A binder for this site on RecO, a DNA replication and repair protein from Mycoplasmatota, faced a mixed surface. Aromatic and aliphatic side chains lay among glutamines and serines, beside loops with exposed backbone groups and charges. The problem was to cover nonpolar area without stranding polar groups away from both water and hydrogen-bond partners.

The target sequence was: MVSIERAVVLDIKEYEDNKFLVTFFSQRGAFSLYAQGLDKPYSKNRNNLIIGSIVELEYFRARFDTKVGKLKKASVAKLFDTTNVGNNLFFNKLKTVFQNIKIPNHLFTEYDRYFYEIGKHNNDYILTYFVAQLLVVLGYCNYFNKCRVCGSTRNFASFDIQYGGFICIKHDGIETDIDIPTLQCIWSSFHSFNSYMYQANNVINKFILNNYVKFLYTQGIYIEK

The starting minibinder, 63 residues long, was: MSREQKRPLIQAALAALREEVGRGKDLSADEFRVLIKEQLGDYAPDMTDNDLDFAYFAWNLKD

Predicted starting complex, target first:
């Protein structure tokens, strides 16, 4: 049975002579397909399987969910700009976000939506945005509108991933008041791509990204930053 | 209206509302939306739900 799916190309690995495993990311998560003949000069699929690009896939599903399907055809829907060195470095980091997601998700739709924003001197901010979306998909952050400890909707003073979100001033007594501009950027990193790109600066972005990635590392999840 | 044009308007509206009703006034999301739209005036129709949610988050931040 032939399946049709829109996905981003994450990786291509040769595992035997002229036999390839290609990894994709879609709204259902990361998955791989077998492909043959990608090293041949006239392979249509070779020219269309460009890392970072969004492709329309036709493939044969495996008989069992634990088995890998076979690629039939890949057609480029959106071509990744590989001529920008910064884009290649950026996508090497971003693929580490996507490969951690094996479940239905909203991150693919967000990548498709904002695809053409890549390379506008904002790639570091885009990475942080997607790491924030990863935290949501994995269930680590869900307290954006009230304090985790007491349910207060007022006087947010801190953000702590171990508490799942924002914390009011009454319960932020331990360590770190976070300044207002940074709290606003944290909120935007979860809620609005465009707001985050507008509000962030390099200092705030580095602080936020380091915080998110450090937490994920403690959970056994590696993000290249 | 672009994000760059909206944010100063939102900040000005927040400042005006804080001056009018007082810092720390406990407003529900619905009460806030009515009042902040009054401060935004002719610009209120340009604001999305996400813009107004951001404004409410900013309203509820610490001093």
């Amino acid at each position: 049975m032939v399946s049709i799916e829109r996905a981003v190309v994450l990786d291509i690995k040769e595992y035997e002579d002229n036999k390839f495993l290609v990894t994709f990311f879609s709204q259902r998560g990361a998955f791989s397909l077998y492909a043959q003949g990608l090293d041949k000069p006239y392979s249509k699929n070779r020219n269309n399987l460009i890392i970072g690009s969004i492709v329309e896939l036709e493939y044969f599903r495996a008989r069992f969910d634990t088995k890998v399907g076979k690629l039939k055809k890949a057609s480029v829907a959106k071509l990744f700009d590989t001529t920008n060195v910064g884009n290649n470095l950026f996508f090497n980091k971003l693929k580490t976000v996507f490969q951690n997601i094996k479940i239905p998700n909203h991150l693919f739709t967000e990548y498709d939506r904002y695809f053409y924003e890549i390379g506008k001197h904002n790639n570091d901010y885009i990475l942080t945005y997607f790491v924030a979306q990863l935290l949501v998909v994995l269930g680590y952050c869900n307290y954006f509108n009230k304090c985790r400890v007491c349910g207060s909707t007022r006087n947010f003073a801190s953000f702590d991933i171990q508490y799942g979100g924002f914390i009011c001033i009454k319960h932020d007594g331990i360590e770190t008041d976070i300044d207002i501009p940074t709290l606003q950027c944290i909120w935007s990193s979860f809620h609005s791509f465009n707001s985050y790109m507008y509000q962030a600066n390099n200092v705030i972005n580095k602080f936020i990204l380091n915080n998110y990635v450090k937490f994920l590392y403690t959970q056994g999840i590696y993000i290249e930053k | 209206m672009s994000r760059e044009q909206k944010r100063p308007l939102i900040q000005a509206a927040l400042a005006a509302l804080r001056e009018e009703v007082g810092r720390g006034k406990d407003l529900s999301a619905d009460e806030f939306r009515v009042l902040i739209k009054e401060q935004l005036g002719d610009y209120a129709p340009d604001m999305t739900d996400n813009d107004l949610d951001f404004a409410y988050f900013a309203w509820n931040l610490k001093d």

All structures and outcomes were computed rather than measured, with each mutation judged by how a structure prediction model rated the interface. Below, positions up to 63 belong to the binder and all higher numbers to the target.

At the outset, binder helix 1 met target S195, Y198 and Q199, helix 3 crossed Q184 and W187, and the binder's tail ran beside F156. Each candidate was made from the baseline, the best design so far, and compared with it.

The loop mutation K25A left predicted binding about the same. Both lysine and alanine only grazed target R154, so there was apparently little to lose or gain. The baseline kept K25.

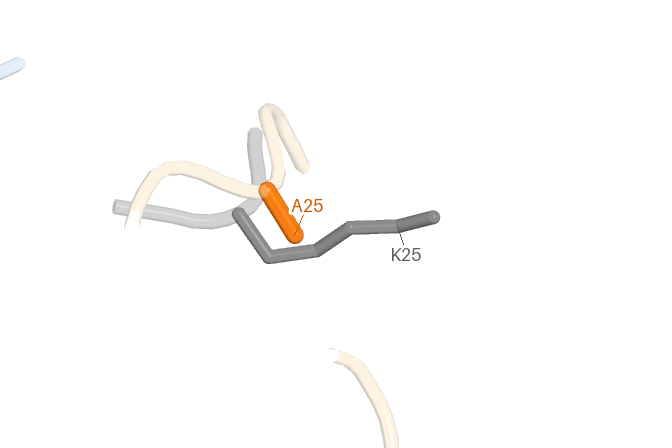
K25A is shown with the old side chain gray and the new one orange; target residues, blue in the close-ups, are too distant to appear here. Here and below, any dashes link polar atoms that lie close in one sampled model; the text goes by what most predictions agree on, which may be fewer bonds.

The double mutant F54W/F57E was predicted to bind far worse. In the baseline, both helix 3 phenylalanines lay against target Q184 and W187, and F57 also reached F156, F166 and L183. The candidate could not be placed reliably. Burying a carboxylate among those nonpolar groups would be costly, but the larger ring at 54 may also have contributed.

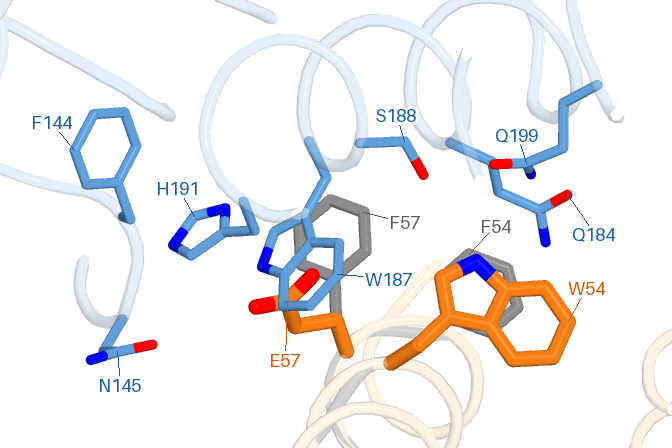
F54W/F57E is laid onto the baseline pose, near target Q184, W187, H191 and Q199.

F57Q alone was also predicted to bind far worse, and gave no dependable pose. Glutamine is neutral, so position 57 could be damaged without introducing a charge. The likely loss was the phenyl ring, whose fit among the target's hydrophobic side chains a polar amide could not reproduce.

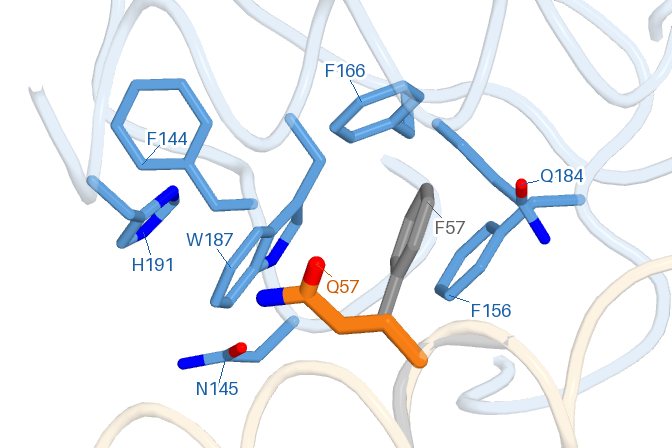
F57Q is overlaid on the baseline pose among target F156, F166, Q184 and W187.

With F54Y/L61M, predicted binding fell sharply. Binder L61, just beyond helix 3, had rested against target L183 and Q184. One mutation added a hydroxyl to an interface ring and the other replaced a branched side chain with a flexible one, but without a trustworthy complex or single mutants their effects could not be separated.

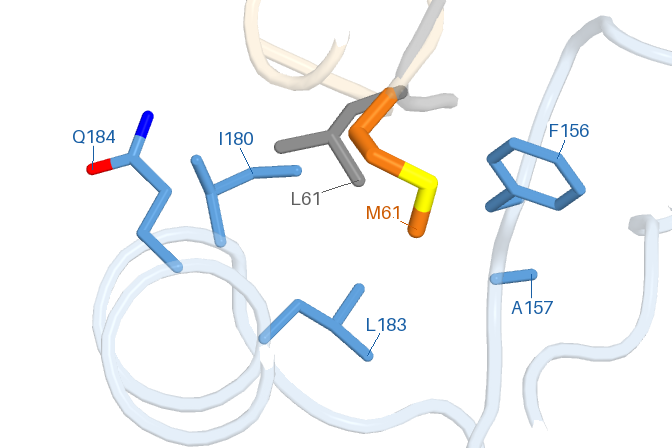
L61M is superimposed on the baseline pose beside target I180, L183 and Q184.

D53V was predicted to bind much worse. The aspartate had packed against target W187, and no convincing arrangement emerged for valine. Although a nonpolar group might seem suited to tryptophan, valine branches at its β-carbon and may have fitted poorly in helix 3. The contacts did not establish the cause.

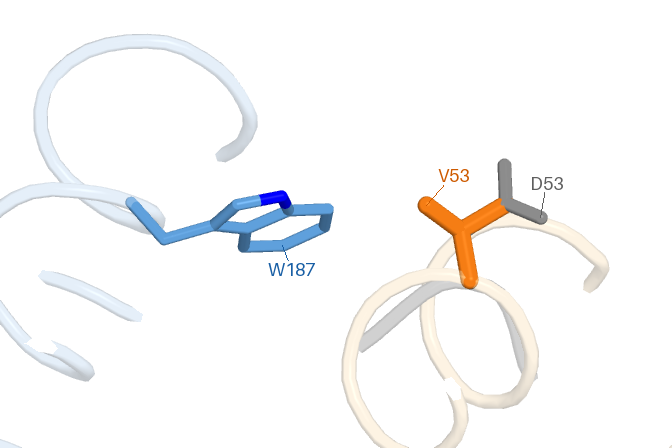
D53V is placed on the baseline pose next to target W187.

K62R made no appreciable difference to predicted binding. Like lysine, arginine formed a salt bridge with target D177, hydrogen-bonded to the backbones of F156 and I178, and lay against F156, A157 and I180. Either long cation apparently served. Binder N60 gained a hydrogen bond to the T153 backbone without evident benefit, and K62 was retained.

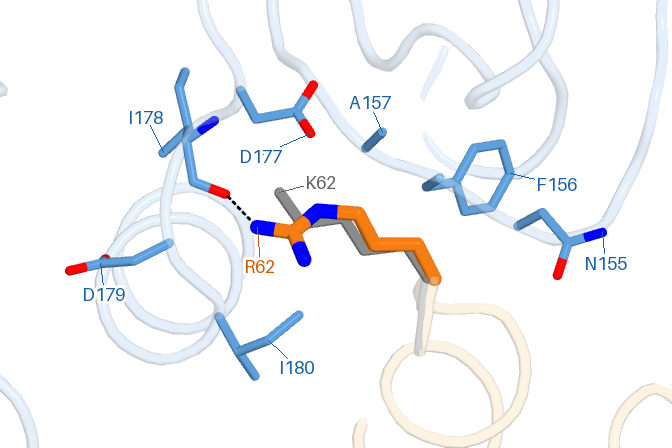
K62R is shown with target F156, A157, D177, I178 and I180.

The candidate F54M/L61M was predicted to bind far worse, and its position on the target was uncertain. Methionine preserved hydrophobicity at 54 but removed the flat ring that had met W187. Because this pair shared L61M with the earlier one, either position could have been responsible.

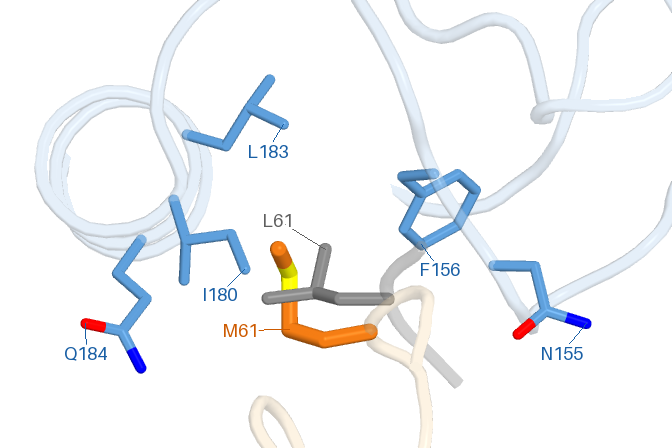
L61M is shown near target F156, I180, L183 and Q184.

A large drop in predicted binding followed N60Y. At the end of helix 3, N60 had touched target T153 and F156 while its backbone hydrogen-bonded to those of N155 and F156. Tyrosine yielded no reliable complex, perhaps because its bulk prevented the close approach that backbone pairing requires.

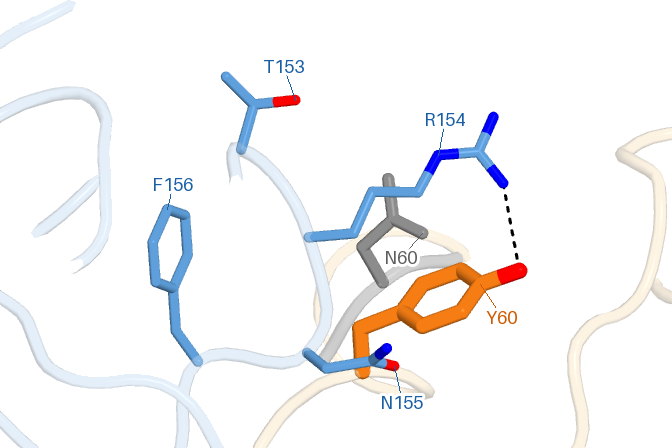
N60Y is shown beside target T153, R154, N155 and F156.

R3W, in helix 1, was predicted to bind far better. Arginine had hydrogen-bonded to target S195 and contacted S195 and Y198. Tryptophan gave up the bond but kept both packing contacts and added N194, while binder R7 exchanged its hydrogen bond to S195 for one to Q184. The broad, rigid indole probably covered this patch more effectively than a flexible cation. This candidate became the baseline.

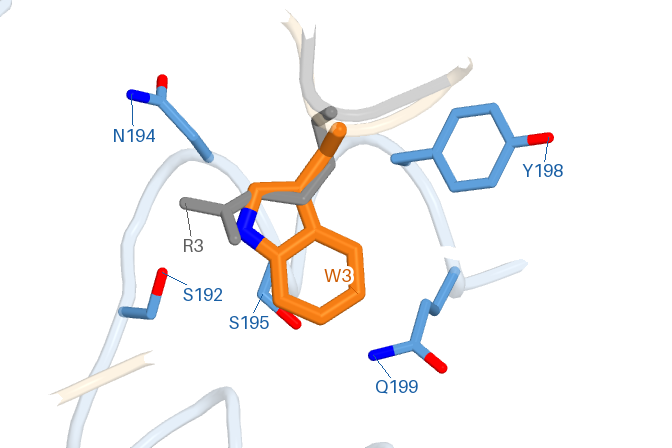
R3W is shown against target N194, S195 and Y198.

On that background, F54V was predicted to bind far worse. F54 now spanned target Q184, W187 and Q199, whereas the valine variant had no well-defined binding mode. This single mutation showed that position 54 mattered in itself, presumably because a short, branched side chain could not bridge the same surface.

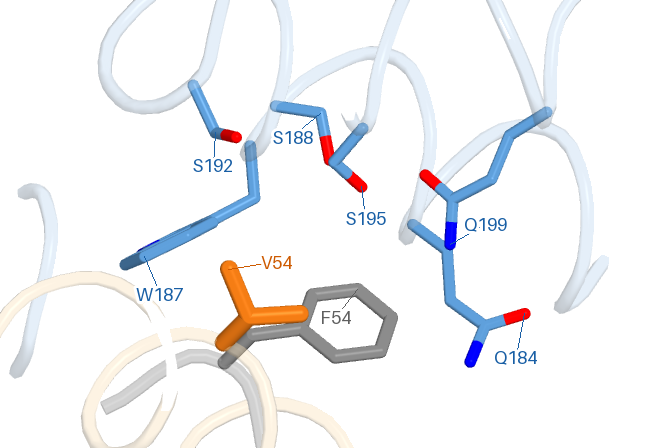
F54V is shown with target Q184, W187 and Q199.

Predicted binding improved with R7F/A58V. In helix 1, F7 retained packing against target Y198 and Q199 but lost arginine's hydrogen bonds to Q184 and Q199. In helix 3, V58 settled against Q184, which alanine had scarcely reached, while binder L61 lost contact with that residue. Better nonpolar packing may have outweighed the lost bonds, though neither mutation could be credited alone. Both joined W3 in the baseline.

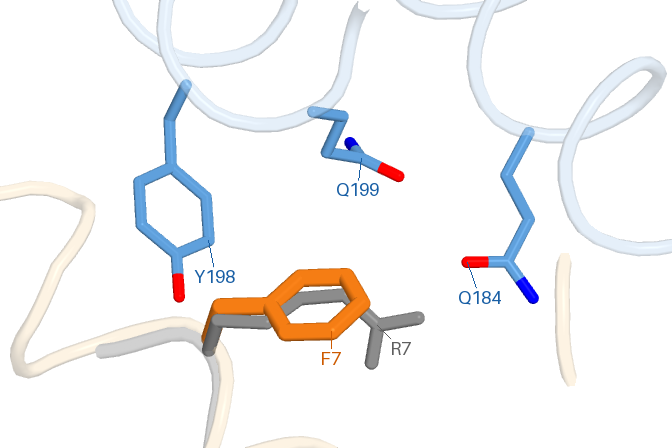
R7F is shown near target Q184, Y198 and Q199.

G24Q/N50Y was predicted to bind much worse. The backbone of loop residue G24 had hydrogen-bonded to target R154, which Q24 merely brushed. In helix 3, Y50 lay against H191 and S192 but lacked asparagine's bond to the H191 backbone. The new packing, including a contact between binder K62 and target F156, apparently did not repay the loss of one or both bonds.

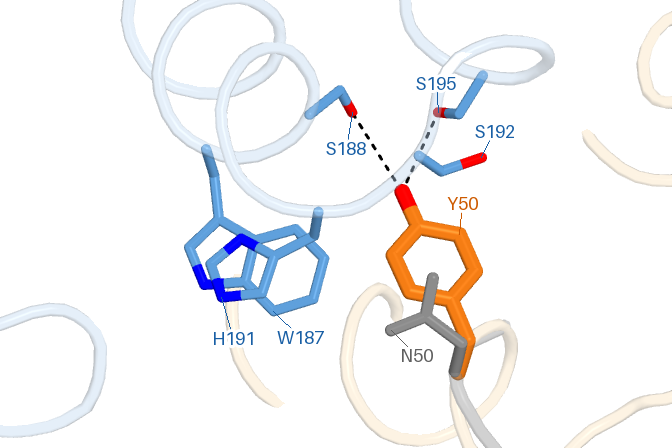
N50Y is shown beside target W187, H191 and S192.

The N60T candidate was predicted to bind worse. Threonine preserved the backbone bonds to target N155 and F156 and the contacts with T153 and R154, but no longer packed against F156. Together with the larger penalty for tyrosine, this suggested a position sensitive to side-chain shape.

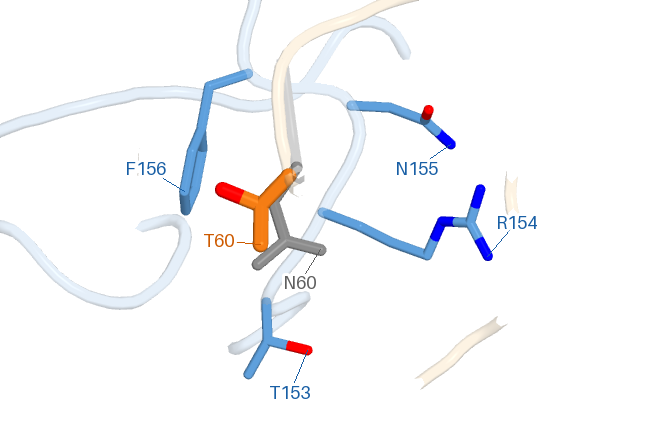
N60T is shown alongside target T153, R154, N155 and F156.

For G24S/F54L, the prediction was far worse binding. Serine maintained the backbone bond to target R154, while leucine held on to W187 but lost Q184 and Q199. Binder L61 also traded I180 for Q184. Reduced coverage at 54 was a plausible cause, consistent with F54V, although a cost from replacing glycine could not be excluded.

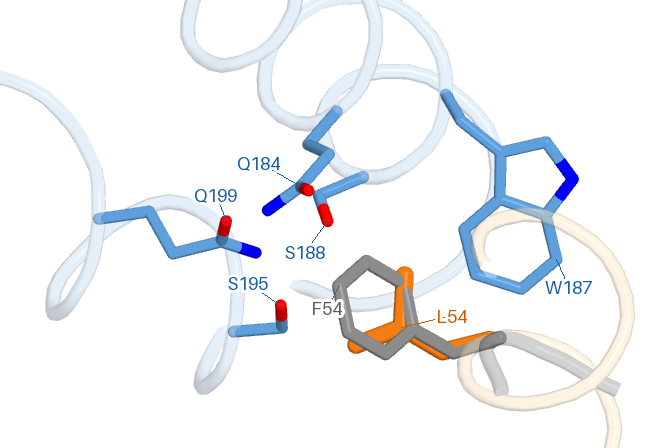
F54L is shown among target Q184, W187 and Q199.

W3Y/E4A was predicted to bind about as well as the baseline. Tyrosine covered target N194, S195 and Y198, as tryptophan had, and added a hydrogen bond to S195. Alanine still touched Y198. Unless the two effects cancelled, another aromatic ring sufficed at 3 and the charge at 4 contributed little. The baseline kept W3 and E4.

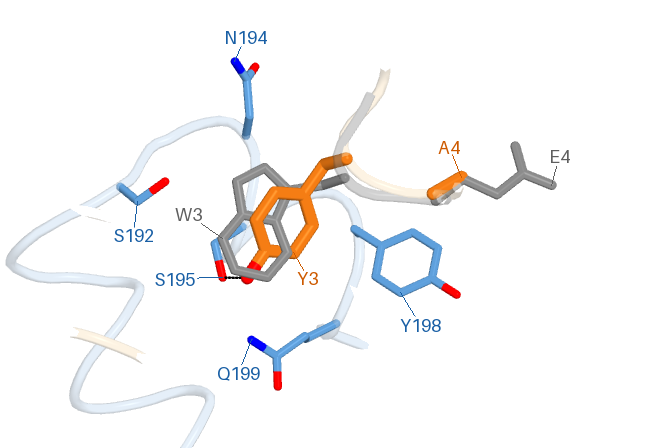
W3Y/E4A is shown with target N194, S195 and Y198.

Q11G/F54N greatly weakened predicted binding. Binder Q11 had only skimmed target Q184, and glycine made no persistent contact. N54, like leucine, reached W187 but neither Q184 nor Q199. The missing ring again offered an explanation, though glycine might also have destabilized helix 1.

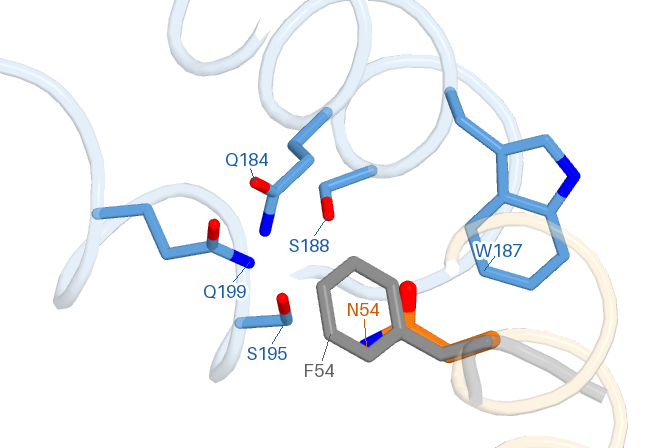
F54N is shown near target Q184, W187 and Q199.

D53Y/L61W was predicted to bind far worse. D53 had contacted target W187, and L61 had nestled against I180 and L183. Either large ring might have crowded its site, but no credible pose was available to show which.

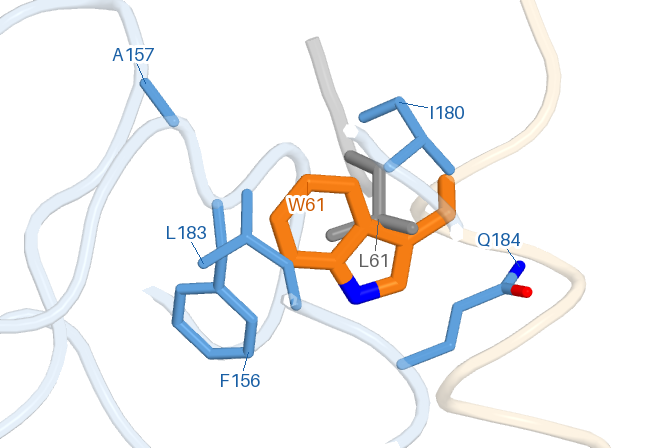
L61W is shown beside target F156, I180 and L183.

The best design was therefore R3W/R7F/A58V, which was predicted to bind far better than the start and had a confidently modelled interface.

Its sequence was: MSWEQKFPLIQAALAALREEVGRGKDLSADEFRVLIKEQLGDYAPDMTDNDLDFAYFVWNLKD

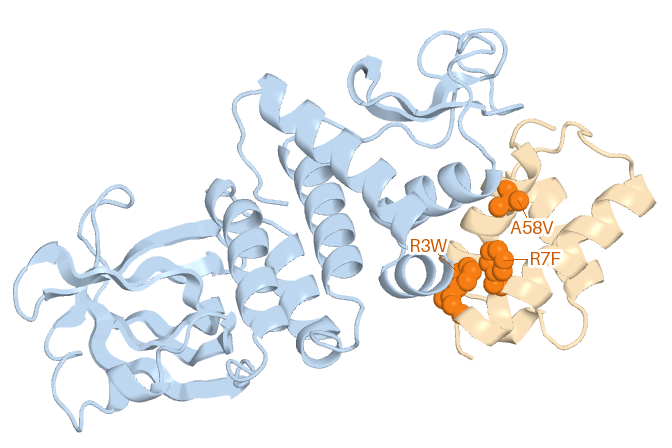
The whole final complex is shown with the target pale blue, the binder pale orange and the side chains from R3W/R7F/A58V as orange spheres.

Overall, the predictions favored an aromatic core on helix 3, with F57 against target F156, F166, L183 and W187, and F54 spanning Q184, W187 and Q199. On helix 1 they favored a ring at position 3 over N194, S195 and Y198, either tryptophan or, in the one pairing tested, tyrosine. F7 beside Y198 and Q199 helped in combination with V58 on Q184.

Around this core, the preferred design kept N60 and a long cation at 62 paired with the target's loop backbone, the cation also reaching D177. It retained D53 beside W187, along with G24, N50 and L61, although those three were never varied alone. The changes to avoid, by these predictions, were polar residues at 57, replacement of phenylalanine at 54, valine at 53, and tyrosine or threonine at 60.